A tryptophan, flanked by leucines and lying near several acidic side chains, marked the largely helical site addressed on the target, a redoxin domain-containing protein from an Armatimonadota bacterium. The binder was an 85-residue miniprotein. All structures and effects on binding were computed, and none was tested experimentally.

Target sequence: MMCRLKTVGDNEEIIAPPFTLPEVHTGQSVSIAAFRQNQPVGLLLVPDAAAADFVVQHTSGWLDLFRESRCALIVVLRRPITVDYPEPLLVLIDNSGSVLERYECPVDTAVCVYGLDRFGAVVYRATCTAEDLPAAFPRLLDAIELSEMQCPECGV

Starting binder sequence: DELERLMEELREFLRRHGPGGEVLSDDEFNQRVYRFRRQARNILASLPKGSPRREIARRIYQALLELGDTRDYRALERVLREAER

The two are predicted to dock like this:
Amino acid sequence: MMCRLKTVGDNEEIIAPPFTLPEVHTGQSVSIAAFRQNQPVGLLLVPDAAAADFVVQHTSGWLDLFRESRCALIVVLRRPITVDYPEPLLVLIDNSGSVLERYECPVDTAVCVYGLDRFGAVVYRATCTAEDLPAAFPRLLDAIELSEMQCPECGV
Amino acid sequence: DELERLMEELREFLRRHGPGGEVLSDDEFNQRVYRFRRQARNILASLPKGSPRREIARRIYQALLELGDTRDYRALERVLREAER
């Protein structure tokens, strides 16, 4: 079984760049660093504004399974949306696009999917069309669950 | 027994949703297969290394990975038939 994703060219893990972004409805600042040493994160970056509603709605449908795995779900959009979404889904706005750029999420991609362990290491990465996104969620959960099993001090 | 309960649930799933059965939406299918795969993984982790029951759980886990990736039920059907012997 795969323990962790490895970078091209060496054996070191990639640590996701930290960021702080406003929540879409409240404007409250949310830092991804707040999840470090606390819980893993499923992170969806959505450069394509036309896909935003679809991504938020499908991600909302997976909340129960991610909660069962003690994994947070965060969606990062370029523009505000009007669709409602249930807590505890976090929907953040990257107005400048700087977070999407730092994560190397191509501008012509519908969704970039990242799985982060509780230390911020990238354990899953995929780029998806909107059509392919539903198949990414179980793979994202698999990667996160495997990473959590390999951390003896992370078991509760 | 958790393994036998999982196998019974999988046989019912195949009966209802396998070839010629009721079609699930993509989200429903992916979530159902993920829950079964998680059950199989947990059973696998709980069983003694080298035991025949652990090997059955491992084969079920692998067949569920294939089902999720390909929508092909044949590997799962085979594992469940062989486990009854």

The first mutant changed Tyr34 to Phe in the binder's second helix, where the tyrosine lay against target Leu65, Pro138 and Leu141. The mutation was predicted to improve binding, and it was carried forward. Phenylalanine kept those contacts and also reached target Asp142 and Glu145, while binder Arg38 gained a salt bridge to Glu145. Removing the hydroxyl may have suited the nonpolar patch and freed the glutamate for the arginine.

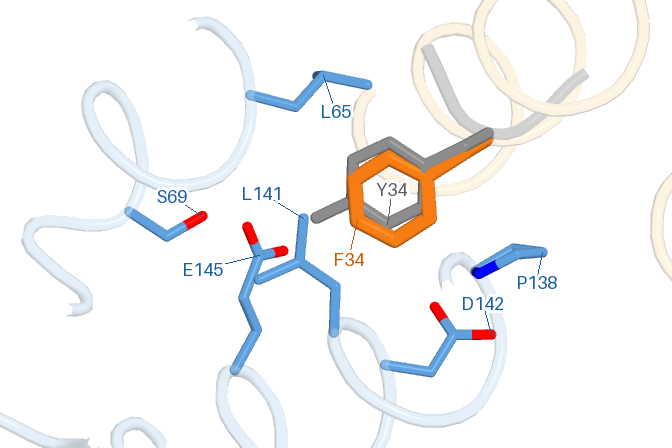
Binder Tyr34 to Phe near target Leu65, Pro138, Leu141 and Glu145, with the old side chain gray, the new one orange and target residues blue. Throughout, dashed lines are the polar contacts of just the one model drawn; the description keeps to bonds found in a majority of the models.

Gln31 to Phe, in the same helix, replaced a residue that hydrogen-bonded to the backbone of target Gly61 and rested against Trp62 and Leu65. Per the model, it greatly lowered affinity. The ring touched Gly61 and Trp62 but could not form the hydrogen bond, a likely cause of the decline. Binder Asn30 also lost contact with Trp62, and binder Phe34 with target Glu145.

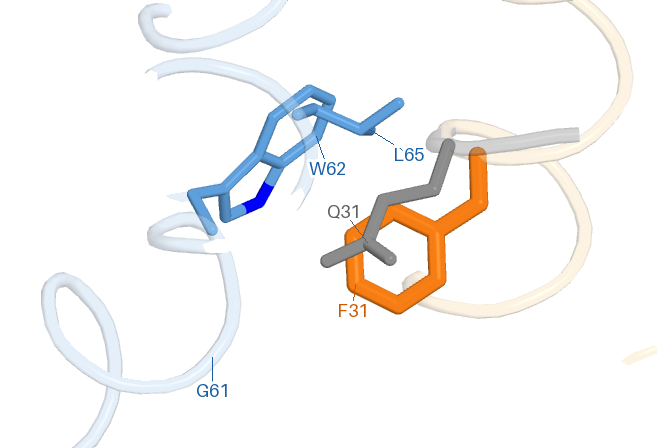
Binder Gln31 to Phe beside target Gly61, Trp62 and Leu65.

Arg38 to Leu was examined next. This second-helix arginine formed salt bridges with target Glu68 and Glu145 and a hydrogen bond with Ser69. Predicted binding was sharply diminished. The mutant could not be placed reliably on the target, so its contacts were unknown, but a short, uncharged leucine presumably could not satisfy those polar partners.

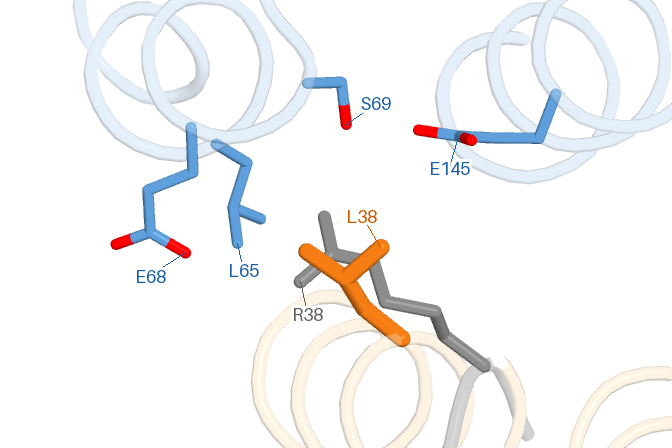
Binder Arg38 to Leu with target Leu65, Glu68, Ser69 and Glu145.

Leu6 to Phe was then combined with Phe34 to Tyr. Leu6, in the binder's first helix, had no stable target contact, whereas Phe34 lay against target Leu65, Pro138, Leu141, Asp142 and Glu145. The variant was expected to bind far more weakly than the running best. Phe6 stayed off the target. Tyr34 hydrogen-bonded to Glu145, while binder Arg38 lost its bonds to Glu145 and Ser69, and binder Arg41 slipped from target Leu146. The hydroxyl may have disturbed the arginines, although this mutant could not separate the two mutations.

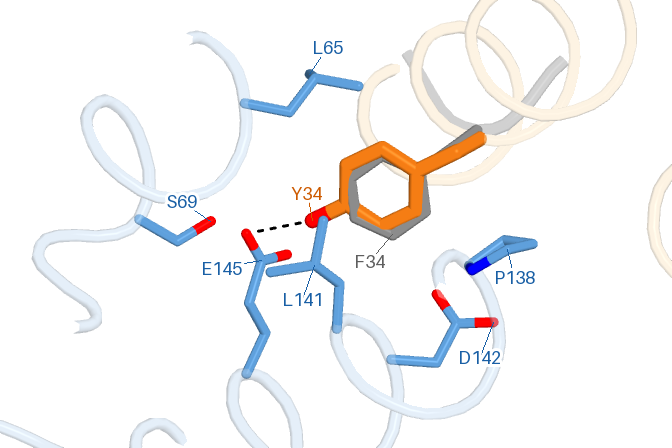
Binder Phe34 to Tyr among target Leu65, Ser69, Pro138, Leu141, Asp142 and Glu145.

Val23 to Ile enlarged a binder loop residue that had no lasting contact with the target. It made no appreciable difference to predicted binding and was not retained. The isoleucine likewise stayed clear of the interface.

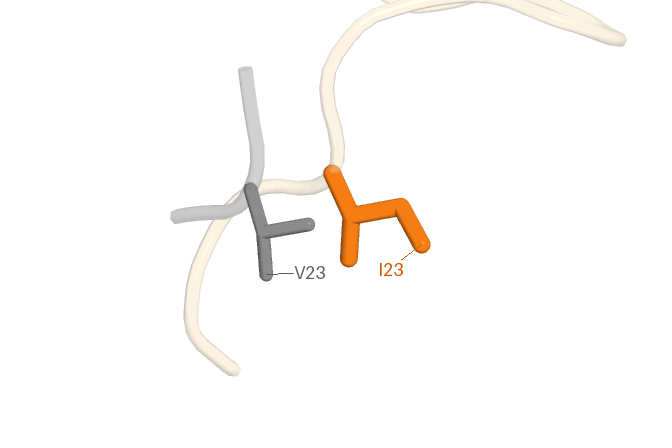
Binder Val23 to Ile, with no target residue near enough to draw.

Another mutant paired Met7 to Ile, at a first-helix position without stable target contact, with Asn42 to Gln, at a second-helix position that grazed target Met149. Per the model, the pair boosted affinity, and both mutations joined the running best. Neither new residue touched the target consistently, so the contacts did not explain the gain, and neither could be credited alone.

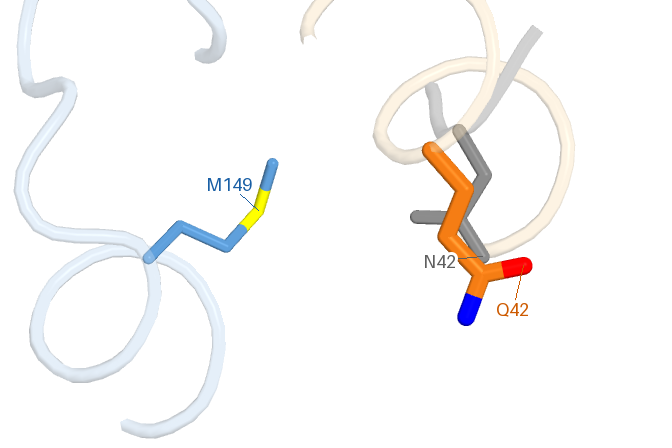
Binder Asn42 to Gln near target Met149.

Phe34 to Tyr was then examined by itself, again altering the ring seated against target Leu65, Pro138 and Leu141. Computed binding was diminished, and phenylalanine stayed. The hydroxyl once more bonded to target Glu145, and binder Arg38 lost its hydrogen bond to target Ser69. In every comparison, tyrosine here coincided with a less fully engaged Arg38, suggesting that the hydroxyl cost more than its own bond returned.

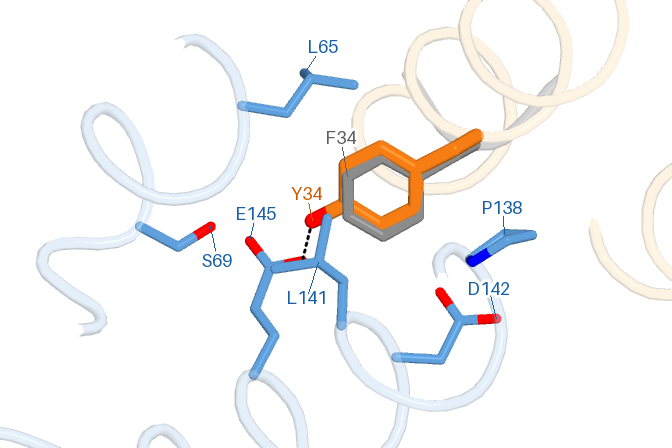
Binder Phe34 to Tyr beside target Leu65, Ser69, Pro138, Leu141 and Glu145.

Leu14 to Val shortened a first-helix residue that did not steadily meet the target. The variant was predicted to bind on par with the running best and was set aside. Valine made no stable contact either.

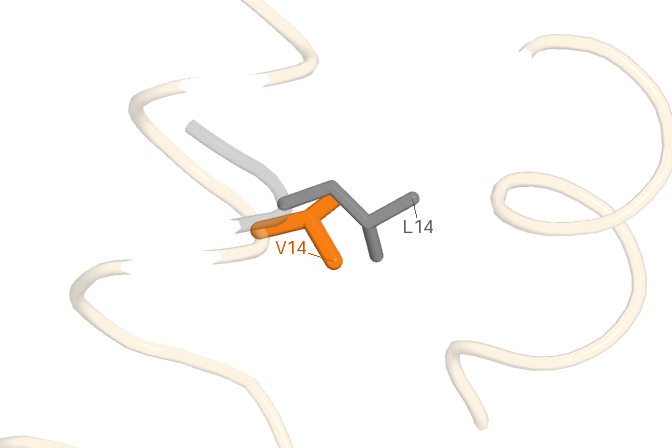
Binder Leu14 to Val, with no target residue within drawing range.

Arg35 to Tyr replaced a second-helix residue that lay along target Leu65 and formed a salt bridge with Glu68. It was predicted to impair binding. Tyrosine lost the salt bridge and only brushed Leu65, although binder Phe34 now reached target Trp62 and binder Arg38 bonded to the Leu65 backbone. A rigid, neutral ring seemed a poor substitute for a flexible, positive chain at this leucine and glutamate.

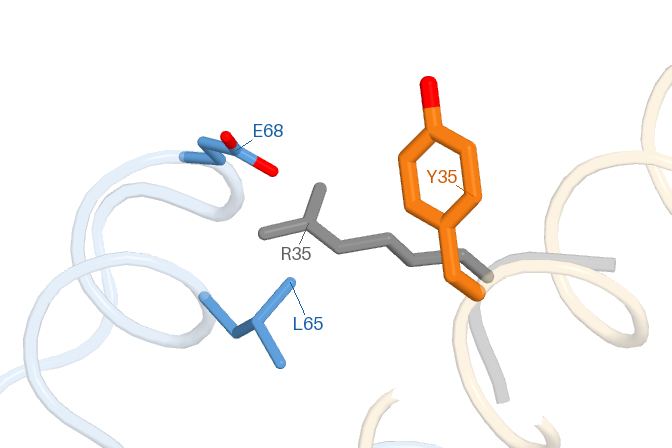
Binder Arg35 to Tyr beside target Leu65 and Glu68.

Gln31 to Phe was revisited in the updated binder, where glutamine still bonded to the target's Gly61 backbone and touched Trp62 and Leu65. Per the model, it lowered affinity. This time the ring preserved both nonpolar contacts, pointing to the missing hydrogen bond as the likely common cause in both Phe31 mutants.

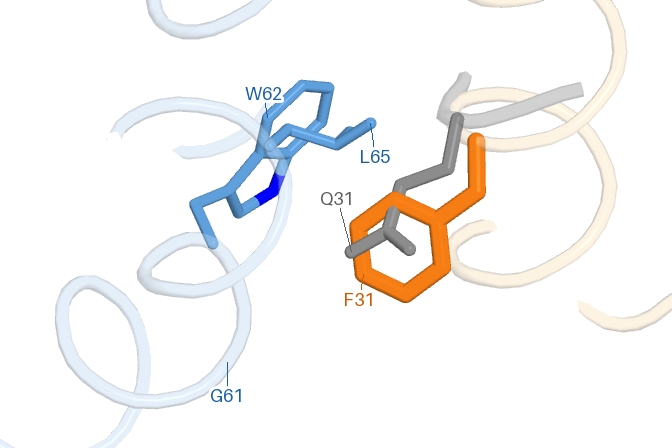
Binder Gln31 to Phe with target Gly61, Trp62 and Leu65.

In the binder's third helix, Tyr61 to His was examined at a position that lightly touched target Leu146 and Cys154. Modeled binding was diminished. Histidine made no stable contact, and binder Arg41 lost Leu146, despite new hydrogen bonds from binder Asp27 to target Trp62 and from binder Asn30 to the target's Pro134 backbone. The larger tyrosine may have supported this edge of the interface.

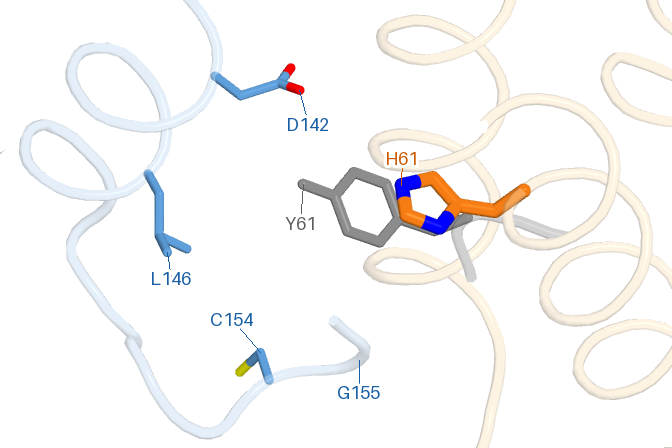
Binder Tyr61 to His near target Asp142, Leu146, Cys154 and Gly155.

Lys49 to Ser altered a binder loop residue that formed a salt bridge with target Glu153. The variant was expected to bind about as well as the running best and was not kept. Serine did not engage the target, so this peripheral, presumably water-exposed ion pair appeared to contribute little.

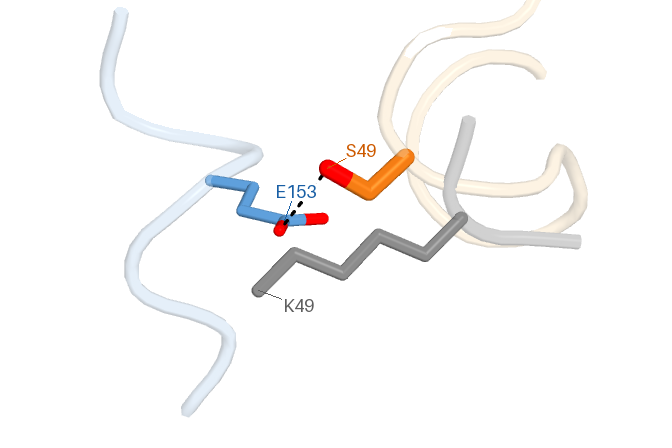
Binder Lys49 to Ser near target Glu153.

Arg35 to Lys returned to the binder residue contacting target Leu65 and Glu68. It left computed binding about the same, and arginine was retained. Lysine kept Leu65 but lost the salt bridge, while binder Asn30 bonded to the target's Pro134 backbone and binder Phe34 reached target Trp62. The bridge thus seemed dispensable, and tyrosine's deficit more likely reflected poorer packing or the loss of positive charge.

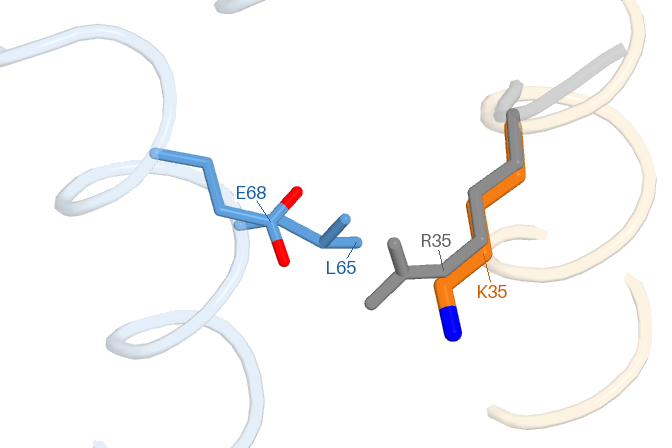
Binder Arg35 to Lys beside target Leu65 and Glu68.

Ala57 to Leu enlarged a third-helix residue with no stable target contact. Per the model, it raised affinity, and it was carried forward. Leucine also stayed off the target, leaving the gain unexplained by contacts, although better packing within the binder was conceivable.

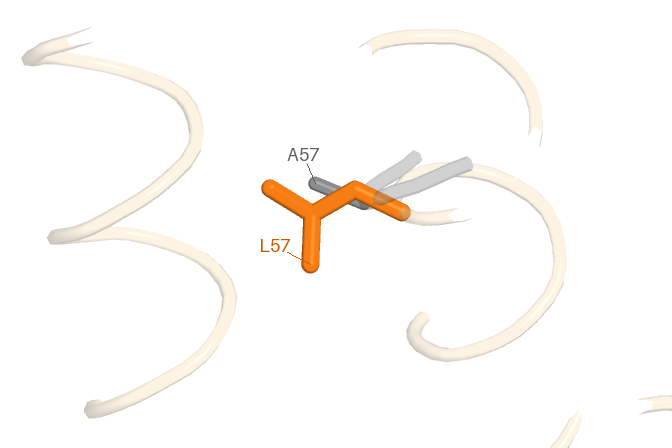
Binder Ala57 to Leu, with no target residue close enough to show.

Arg35 to Lys was examined again in this background, where arginine still contacted target Leu65 and Glu68. Predicted binding was essentially unaffected, and the mutation was not adopted. Lysine again held Leu65 without the salt bridge, and binder Arg38 gained a hydrogen bond to the Leu65 backbone, consistent with tolerance for either flexible, basic residue.

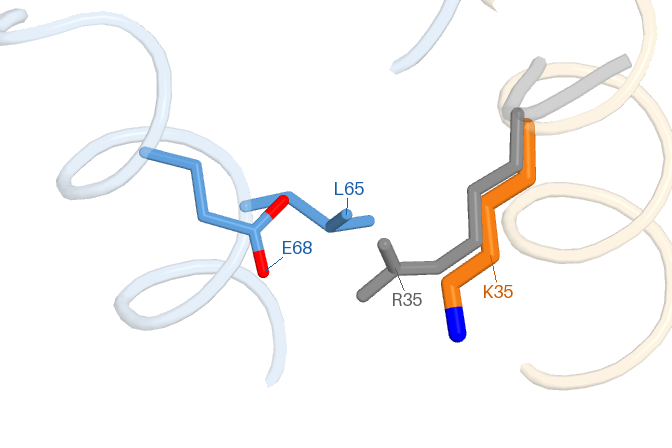
Binder Arg35 to Lys with target Leu65 and Glu68.

The best design overall carried Met7 to Ile, Tyr34 to Phe, Asn42 to Gln and Ala57 to Leu. It had a confidently modeled interface and was predicted to bind far better than the starting design.

Final binder sequence: DELERLIEELREFLRRHGPGGEVLSDDEFNQRVFRFRRQARQILASLPKGSPRREILRRIYQALLELGDTRDYRALERVLREAER

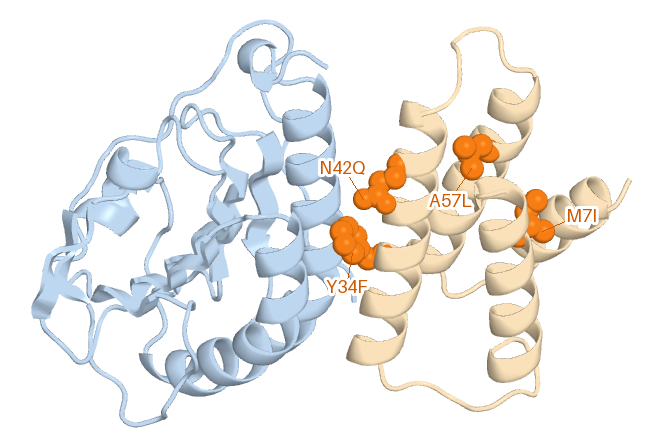
The final complex, with the target pale blue, the binder pale orange and side chains differing from the start as orange spheres.

Overall, the predictions favored a binder whose second helix laid a nonpolar ring on target Leu65, Pro138 and Leu141, with basic residues addressing the surrounding acids. On the binder, they favored phenylalanine at 34, glutamine at 31 for the target's Gly61 backbone, arginine at 38 for target Glu68, Ser69 and Glu145, and arginine or lysine at 35 along target Leu65. Binder Arg37 and Arg41 paired with target Asp142, Arg41 also with Glu145, and binder Asp69 with target Arg139, while binder Asn30 touched target Trp62 and Pro138, although none of these was varied. Outside the main contacts, the predictions preferred binder Leu57 and the Ile7 and Gln42 pair. They disfavored a ring hydroxyl at binder position 34, phenylalanine at 31, tyrosine at 35, histidine in place of Tyr61, and leucine in place of Arg38.